# Antibody Fv designs against a Flavobacteriaceae CoA-binding protein

The target was a CoA-binding protein from Flavobacteriaceae.

Target sequence: MCKTLVFGASLKSNRYSNLAVNRLVENGFETQAFGIKPGTISTIKVTENLGEIANIDIVTLYMRSELQKKYYKEIVGLQPQTVIFNPGTENVEFYDILRENNIEVLVACTLVLLSTRQYGCK

Starting Fv, numbered sequentially along each chain: VH: QVQLQESGPGLVKPSETLSLTCTVSGGSNSISMYSDTWIRQSPGKGLEWIGHIILSVITFYNPSLKSRLTISIDTSKTQFSLKLSSVTAADTAIYYCVRSFEGSYETIWGQGTMVTVSS VL: DIQMTQSPSSLSASVGDRVTITCQASQDNDDSYNWYQQKPGKAPKLLIYDTDNLQTGVPSRFSGSGSGTDFTFTISSLQPEDIATYFCQHAHVKAQAFGGGTKVEIK

This is the structural model for those sequences.
């Protein structure tokens, strides 16, 4: 229903992107994860191959703006409803690109949205 | 330059509540993902994680202390606090507040404050 | 919850010696393990993060390695200023655990 891609997922248990994958699953959201190191978080496979990812409603970003530049086309190509920019990932250039492609920009913390039951699709 | 300073009473009587405050200076209200942590150190138990707050919202407590423990944050005063109820001599320790930035790449410790639980 | 078993509890070595300290985790969790140095009267100082990454400003004689449940901290050539107690730490977003410490002294 409301499928989330955690973009920049880390296998390290001390990273907030790792916790985000776990919390999305715990809250019943269908979840996929993309990162530079393949592995597993809880029951979710972290893929390094964006070609394996489709039908995404929300992309939640856990990477700095410099690294985001490599993926502008790929993220727009996924045609999500929304891209969430977590703290430390803010990128005005990418906001403009997303809005030009009719993708909602949400500057917010995914973990806070989940904790306050504000996370979800329209 | 973020700096942390613990404050509170150095002597607490058994069965009372230990209350400490960590004041954060030079920090920002928004910018990076971080956690605010209490850690204590005693001769009998070494370093012990007490608990922490992630993103000013999400708390995690050491299960051995959870029933007596409250950690809270006052973002308007850039402070976070520790309350530990029903203390005994086993709670005598140096208490540190710590701010960590995601992935533990930068970790800032307070100087520590000695708390003695004694009649 | 995870427990960290650190050994030895103390050691004495000569300047220039290679020093090795080990930590064993009670469970095979992710590789979020750190090493701290603590000198008397001071707060712990982070030396190694995420198993094998040297913190900024830390001399290259310090190193870390390990995987699974077994982790090692090494001082390749002990210096007089390395007299301290060393701690390993498991750092999980939901919890932390410390080893019991290793007091390092010069003969």
């Amino acid at each position: 229903m409301c499928k989330t891609l955690v973009f920049g997922a880390s296998l390290k248990s001390n990273r907030y992107s790792n916790l985000a994958v776990n919390r999305l699953v715990e809250n019943g959201f269908e979840t996929q994860a993309f990162g530079i190191k393949p592995g597993t978080i809880s029951t979710i496979k972290v893929t390094e191959n964006l070609g394996e990812i489709a039908n995404i409603d929300i992309v939640t970003l856990y990477m700095r703006s410099e690294l985001q530049k490599k993926y502008y086309k790929e993220i727009v190509g996924l045609q999500p409803q929304t891209v969430i920019f977590n703290p430390g990932t803010e990128n005005v250039e990418f906001y403009d690109i997303l809005r030009e492609n009719n993708i909602e920009v949400l500057v917010a913390c995914t973990l806070v949205l989940l904790s306050t039951r504000q996370y979800g699709c329209k | 330059q973020v700096q942390l300073q613990e404050s509170g009473p150095g002597l607490v009587k058994p069965s009372e509540t230990l209350s400490l405050t960590c004041t954060v200076s030079g920090g920002s209200n928004s910018i990076s993902m971080y956690s605010d942590t209490w850690i204590r150190q005693s001769p009998g138990k070494g370093l012990e994680w007490i608990g922490h707050i992630i993103l000013s919202v999400i708390t995690f407590y050491n299960p051995s202390l959870k029933s007596r423990l409250t950690i809270s944050i006052d973002t308007s005063k850039t402070q976070f606090s520790l309350k530990l109820s029903s203390v005994t001599a086993a709670d005598t320790a140096i208490y540190y507040c710590v701010r960590s930035f995601e992935g533990s790449y930068e970790t800032i410790w307070g100087q520590g404050t000695m708390v003695t639980v004694s009649s | 919850d995870i427990q960290m078993t650190q050994s030895p509890s103390s050691l004495s070595a000569s300047v220039g010696d290679r020093v090795t300290i080990t930590c064993q985790a009670s469970q095979d969790n992710d590789d979020s393990y750190n090493w701290y140095q603590q000198k008397p009267g001071k707060a712990p100082k982070l030396l190694i993060y995420d198993t094998d990454n040297l913190q900024t400003g830390v001399p290259s004689r310090f190193s870390g390695s390990g995987s699974g449940t077994d982790f090692t901290f090494t001082i390749s050539s002990l210096q007089p200023e390395d007299i301290a107690t060393y701690f390993c730490q498991h750092a999980h977003v939901k919890a932390q655990a410390f080893g019991g410490g290793t007091k390092v002294e010069i003969k």

All structures and outcomes here were predicted by computer, and none was measured in an experiment.

## Round 1: heavy Ile31Asp/Tyr34His

Heavy Ile31Asp/Tyr34His left predicted binding essentially unchanged. In CDR-H1, Ile31 had formed a backbone-to-backbone hydrogen bond with target Gly88, whereas Asp31 made no lasting contact. His34 kept the bond that Tyr34 had made to target Tyr16. That bond used the binder's backbone, which probably explains why it survived a different side chain. The starting design remained the running best.

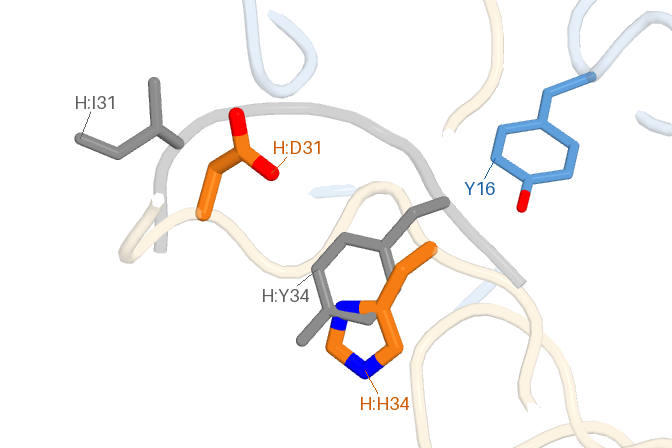
Heavy Ile31Asp/Tyr34His with target Tyr16, showing old side chains in gray, new ones in orange and target residues in blue. Throughout, dashed lines are the polar contacts of just the one model drawn; the text counts only contacts that most of the models share.

## Round 2: light Val93Leu

With light Val93Leu, predicted binding was stronger. In CDR-L3, Val93 had shared a backbone hydrogen bond with target Ser13 and rested against target Asn14, Tyr16 and Leu19. Leucine kept all of this and also reached target Arg15, while heavy Phe60 came into contact with target Leu19. The longer hydrophobic side chain probably filled the space along this stretch more completely. This design became the running best.

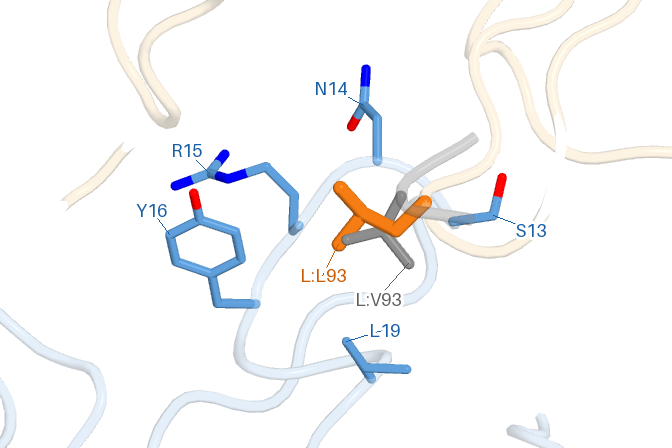
Light Val93Leu with target Ser13, Asn14, Arg15, Tyr16 and Leu19.

## Round 3: heavy Met33Glu and light His92Phe

Heavy Met33Glu with light His92Phe ranked about level with the running best and was not kept. Glu33 in CDR-H1 lay against target Tyr16 and Pro87 as methionine had, though its backbone hydrogen bond to Tyr16 was gone. In CDR-L3, Phe92 took over histidine's contact with target Ser13. Each replacement roughly resembled the original in shape, which may have been enough to preserve the fit.

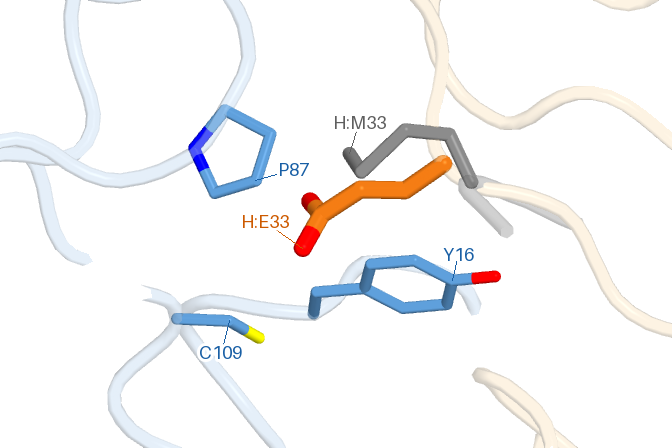
Heavy Met33Glu with target Tyr16, Pro87 and Cys109.

## Round 4: heavy Ile58Met

Predicted binding was about the same after heavy Ile58Met. This CDR-H2 residue stayed against target Leu111, and the flexible methionine extended to target Leu19 as well. Heavy Phe60 lost its own contact with Leu19, so one hydrophobic contact may simply have replaced another. Ile58 was retained.

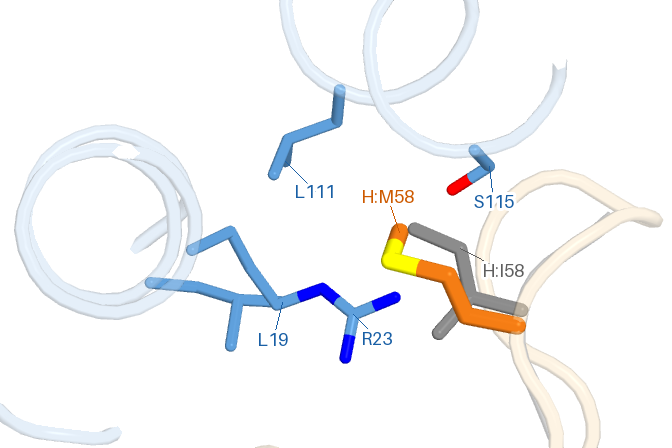
Heavy Ile58Met with target Leu19, Arg23, Leu111 and Ser115.

## Round 5: heavy Glu102Asp/Tyr105Gln and light Asp50Glu

Heavy Glu102Asp/Tyr105Gln with light Asp50Glu was predicted to stabilize the complex. In CDR-L2, Asp50 had made a salt bridge to target Lys12 and a hydrogen bond to target Asn14. Glu50, longer by a methylene, kept both, lay closer against those residues and added a salt bridge to target Arg15.

In CDR-H3, Asp102 preserved glutamate's contacts with target Arg15 and Tyr16, including the hydrogen bond to the Tyr16 backbone. Gln105 just grazed Arg15, where Tyr105 had no stable contact in the running best. Elsewhere, heavy Ser35 gained hydrogen bonds to target Tyr16. The longer reach of Glu50 was a plausible source of the gain, but the edits were not tested separately. All three were carried forward.

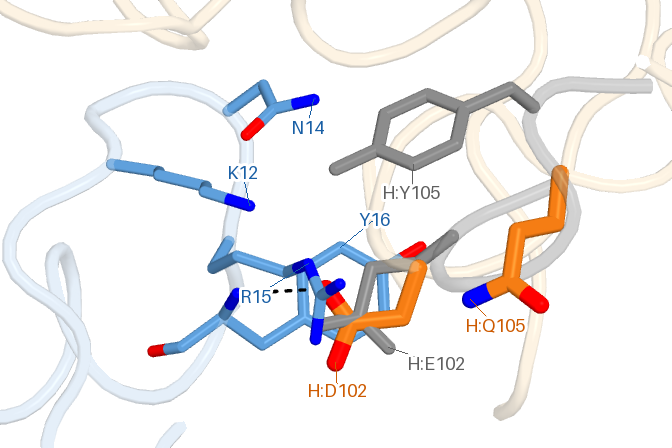
Heavy Glu102Asp/Tyr105Gln with target Lys12, Asn14, Arg15 and Tyr16.

## Round 6: light Asp30Gly/Glu50Asp

Light Asp30Gly/Glu50Asp reduced predicted binding. In CDR-L1, Asp30 had touched target Lys12 and hydrogen-bonded to target Ser13, and glycine did neither. Shortening residue 50 kept its bonds to target Lys12 and Asn14 but gave up the salt bridge to Arg15. This fitted the idea that glutamate's length mattered, although either edit could have caused the decline. Both were dropped.

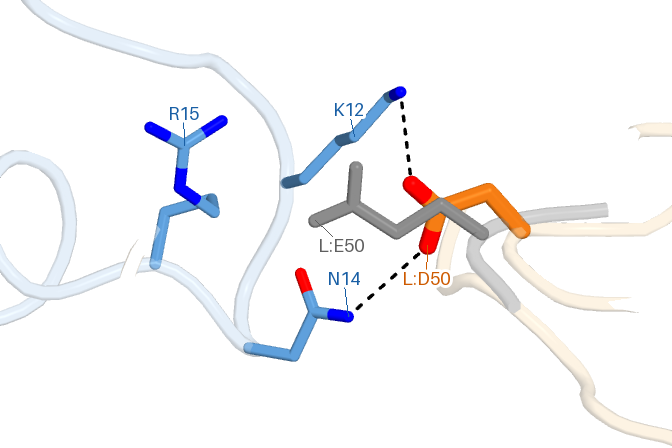
Light Glu50Asp with target Lys12, Asn14 and Arg15.

## Round 7: heavy Phe60Ala/Ser104Gly and light Ser32Asp

Predicted binding was much weaker with heavy Phe60Ala/Ser104Gly and light Ser32Asp. Trimming Phe60 in CDR-H2 removed its contact with target Leu19, and Gly104 in CDR-H3 lost serine's marginal touch on target Asn14. In CDR-L1, Ser32 had hydrogen-bonded to target Asn14 and to the backbone of Ser13 and Asn14. Asp32 traded these bonds for a salt bridge to target Lys12, and neighbouring light Asp30 lost its bonds to Ser13. The new charge pair apparently could not offset the combined losses, and the set was discarded.

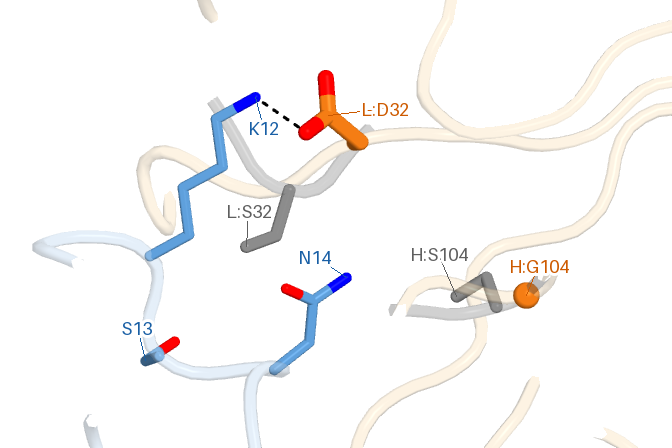
Light Ser32Asp and heavy Ser104Gly with target Lys12, Ser13 and Asn14.

## Round 8: light His92Thr

Light His92Thr ranked worse than the running best. Threonine still touched target Ser13, so the local contact did not explain the result. Farther away, heavy Ser35 lost a hydrogen bond to target Tyr16, heavy Phe60 left target Leu19 and heavy Asp102 left target Arg15, although heavy Met33 gained contacts. Since phenylalanine had been tolerated in round 3, a ring at light 92 may help to seat the Fv. His92 stayed.

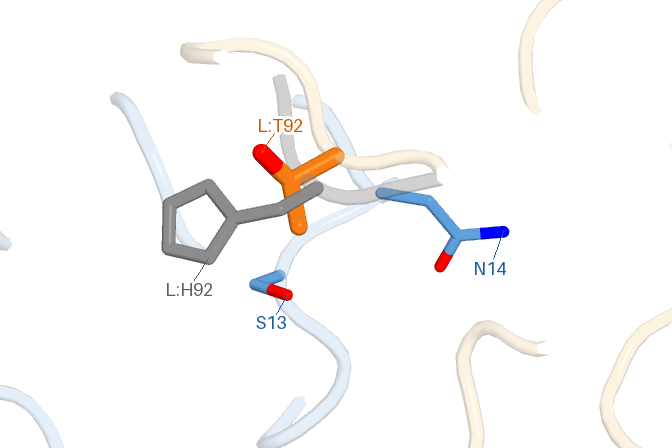
Light His92Thr with target Ser13 and Asn14.

## Round 9: heavy Ile58Phe and light Ser32Trp

Heavy Ile58Phe with light Ser32Trp was predicted to destabilize the complex substantially. Ile58 had lain against target Arg23 and Leu111. Phenylalanine kept Leu111 but exchanged Arg23 for target Val112 and Ser115, which heavy Val57 no longer reached. Trp32 lost serine's hydrogen bonds to target Ser13 and Asn14 and merely leaned on Lys12. Either ring may have been too bulky for its site, and neither was kept.

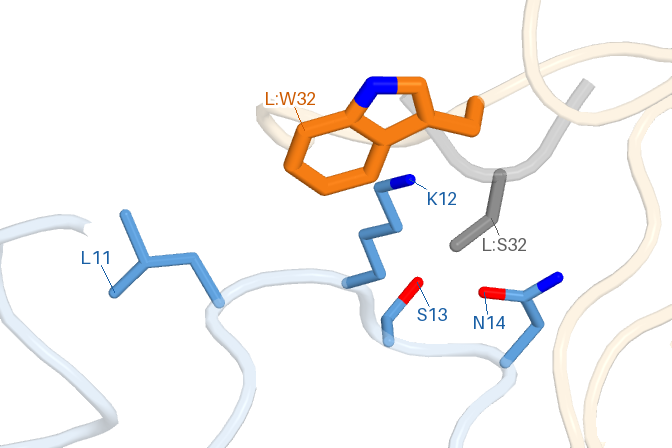
Light Ser32Trp with target Leu11, Lys12, Ser13 and Asn14.

## Round 10: light Glu50Trp

Light Glu50Trp alone greatly reduced predicted binding. Tryptophan lay against target Lys12 and Arg15 and still hydrogen-bonded to Asn14, but a neutral ring could not replace glutamate's salt bridges. Light Asp31 paired with Lys12 and heavy Asp102 with Arg15 instead, without rescuing the design. This suggested that the exact placement of the negative charge mattered, though the added bulk may also have hurt. Glu50 was retained.

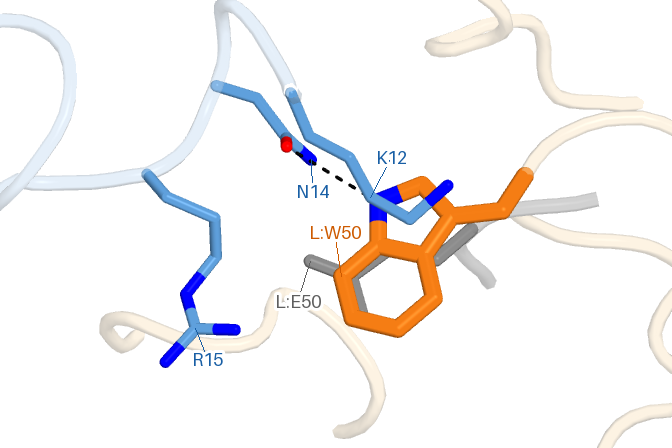
Light Glu50Trp with target Lys12, Asn14 and Arg15.

## Round 11: light Asp30Tyr/Glu50His

Light Asp30Tyr/Glu50His ranked far worse and was set aside. The complex could not be modelled reliably, so no new contacts could be assigned. The edits removed the acid that had bonded to target Ser13 and the one that had bridged target Lys12 and Arg15. Poorer charge matching with this basic loop was a reasonable but unconfirmed explanation.

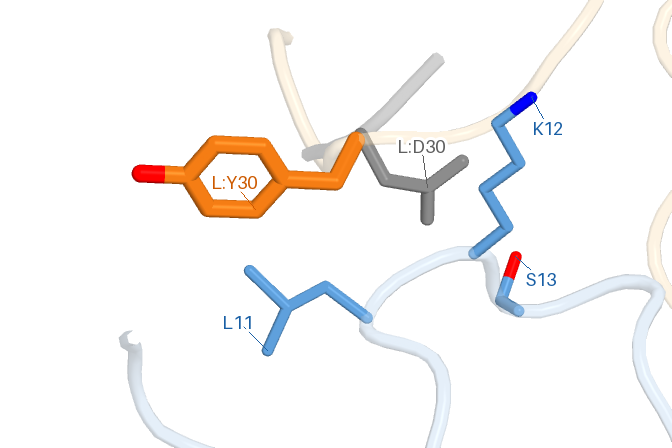
Light Asp30Tyr with target Leu11, Lys12 and Ser13.

## Round 12: light Glu50Leu

With light Glu50Leu, predicted binding was far weaker. Leucine touched only target Lys12, giving up the salt bridges and the hydrogen bond to target Asn14. Light Ser32 also lost its bonds to the target backbone, and a new salt bridge from light Asp31 to Lys12 did not compensate. Leucine is close to glutamate in size, so this result pointed to the missing carboxylate more than to crowding. The running best was unchanged.

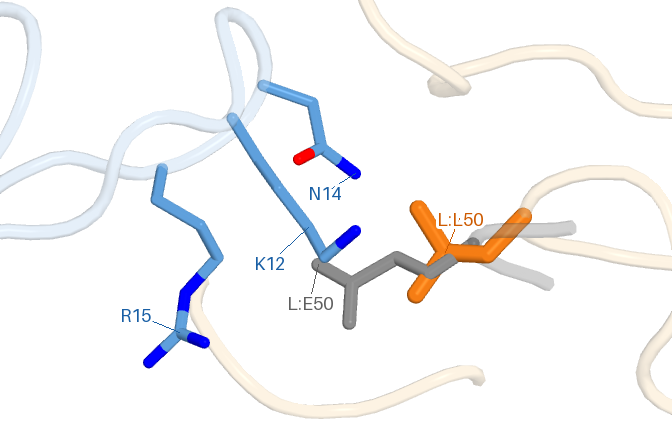
Light Glu50Leu with target Lys12, Asn14 and Arg15.

## Round 13: heavy Ile31Lys/Leu55Val

Heavy Ile31Lys/Leu55Val improved predicted binding. Ile31 had no persistent contact in the running best, and Lys31 restored the backbone hydrogen bond to target Gly88. In CDR-H2, Val55 kept leucine's contacts with target Tyr16 and Cys109 but touched Val112 instead of Leu111. Heavy Met33 gained contacts with target Tyr16 and Tyr62, and heavy Ile54 with target Leu19. The smaller valine may have let these loops settle closer, though its effect could not be separated from that of the lysine. The pair entered the running best.

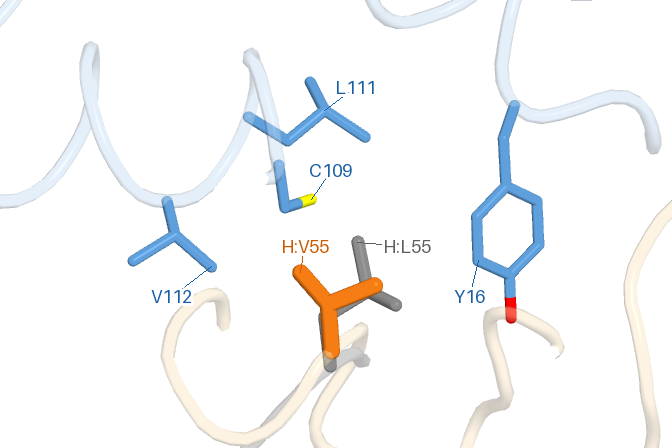
Heavy Leu55Val with target Tyr16, Cys109, Leu111 and Val112.

## Round 14: heavy Tyr34Asn and light Ser32Asp/Leu93Met

Predicted binding was weaker after heavy Tyr34Asn and light Ser32Asp/Leu93Met. Asn34 kept the backbone bond to target Tyr16, and Met93 reproduced leucine's contacts. As in round 7, Asp32 gave up serine's hydrogen bonds to target Ser13 and Asn14 for a salt bridge to Lys12. That made it the likeliest cause, although it was never tested alone. None of the edits was kept.

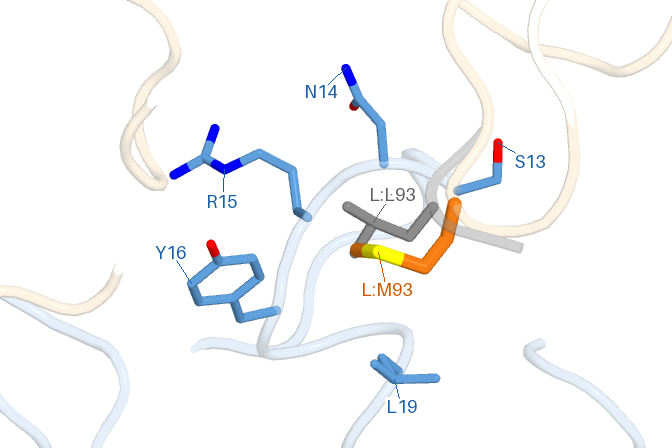
Light Leu93Met with target Ser13, Asn14, Arg15, Tyr16 and Leu19.

## Round 15: heavy Ser32Thr and light Leu93Met

Heavy Ser32Thr with light Leu93Met left predicted binding about where it was. In CDR-H1, threonine only brushed target Pro87, as serine had. Met93 again held the backbone bond to target Ser13 and the contacts with Asn14, Arg15, Tyr16 and Leu19. Methionine thus seemed an adequate substitute for leucine and an unlikely cause of the decline in round 14. The running best stood.

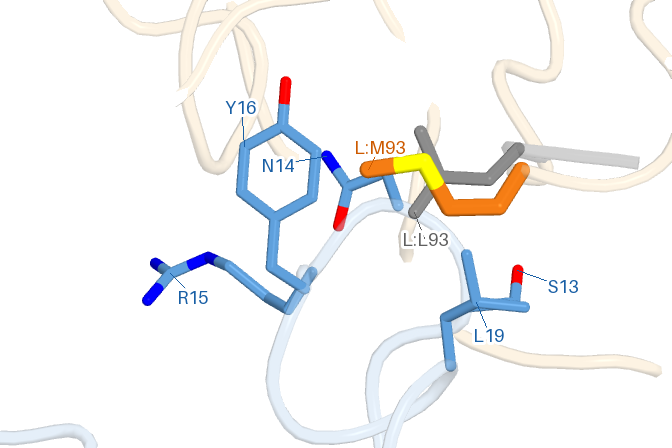
Light Leu93Met with target Ser13, Asn14, Arg15, Tyr16 and Leu19.

## Round 16: heavy Met33Tyr/Gly103Tyr

Heavy Met33Tyr/Gly103Tyr was predicted to destabilize the complex. Met33 had nestled among target Tyr16, Tyr62, Asn86 and Pro87. Of these, Tyr33 kept only Pro87, while picking up Cys109. In CDR-H3, Gly103 had scarcely met target Arg15, and Tyr103 reached target Gly88 as heavy Lys31 lost its bond to that residue. The rigid rings may have fitted this area poorly, individually or together. Both were dropped.

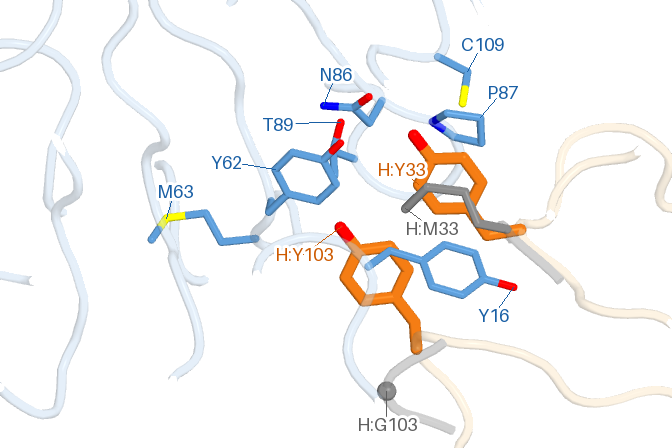
Heavy Met33Tyr/Gly103Tyr with target Tyr16, Tyr62, Asn86, Pro87 and Cys109.

## Round 17: heavy Gly103Leu and light Asp30Val

Heavy Gly103Leu with light Asp30Val made predicted binding stronger. Where glycine had contributed little, Leu103 lay against target Arg64 and Gly88 and hydrogen-bonded through its backbone to target Arg15. Nearby, heavy Asp102 gained a backbone bond to Arg15, and heavy Gln105 touched Arg15 and bonded to target Asn14. Val30 lost aspartate's contacts with target Lys12 and Ser13 and only skimmed Leu11. Closer engagement of CDR-H3 probably outweighed that loss, though neither edit was isolated. Both were kept.

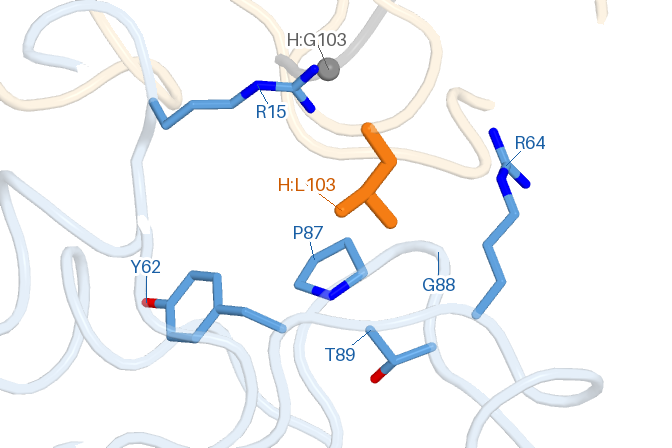
Heavy Gly103Leu with target Arg15, Tyr62, Arg64, Pro87 and Gly88.

## The final design

The round 17 design was the best overall. It ranked far better than the start, and its interface was predicted with confidence. It carried heavy Ile31Lys/Leu55Val/Glu102Asp/Gly103Leu/Tyr105Gln and light Asp30Val/Asp50Glu/Val93Leu.

Final sequence: VH: QVQLQESGPGLVKPSETLSLTCTVSGGSNSKSMYSDTWIRQSPGKGLEWIGHIIVSVITFYNPSLKSRLTISIDTSKTQFSLKLSSVTAADTAIYYCVRSFDLSQETIWGQGTMVTVSS VL: DIQMTQSPSSLSASVGDRVTITCQASQDNVDSYNWYQQKPGKAPKLLIYETDNLQTGVPSRFSGSGSGTDFTFTISSLQPEDIATYFCQHAHLKAQAFGGGTKVEIK

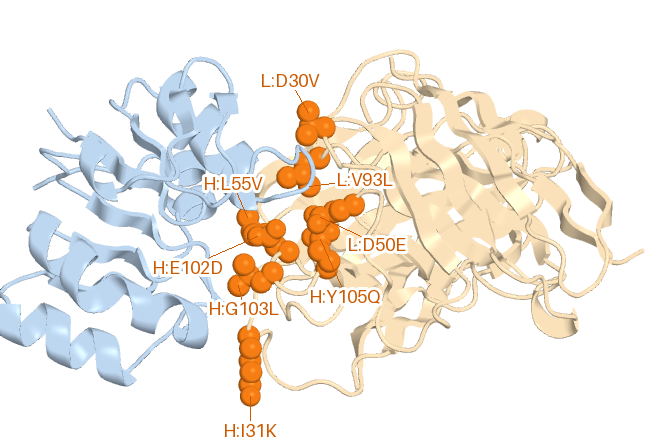
The final complex, with the target in pale blue, the binder in pale orange and side chains that differ from the start as orange spheres.

## What the predictions favored against this target

The interface centred on the target stretch from Lys12 to Tyr16. Against its basic, polar part, the predictions favored glutamate at light 50, long enough to pair with target Arg15 while bonding to Asn14. They also favored the small serine at light 32, a ring at light 92, and leucine or methionine at light 93. Light 30 did not need to be acidic in the final design.

On the heavy chain, target Tyr16 was held by hydrogen bonds from Tyr34, Ser35 and Asp102 and by contacts with Met33, Ile54 and Val55. The best design placed aliphatic side chains at heavy 55, 57 and 58 against the patch around target Leu111 and Val112. It also had leucine at heavy 103 beside target Arg64 and Gly88, and a backbone bond from heavy Lys31 to Gly88.

The clearest changes to avoid were a neutral residue at light 50 and threonine at light 92, as shown by single edits. On the less direct evidence of combined edits, the predictions also disfavored aspartate or tryptophan at light 32 and large aromatic rings at heavy 33, 58 and 103.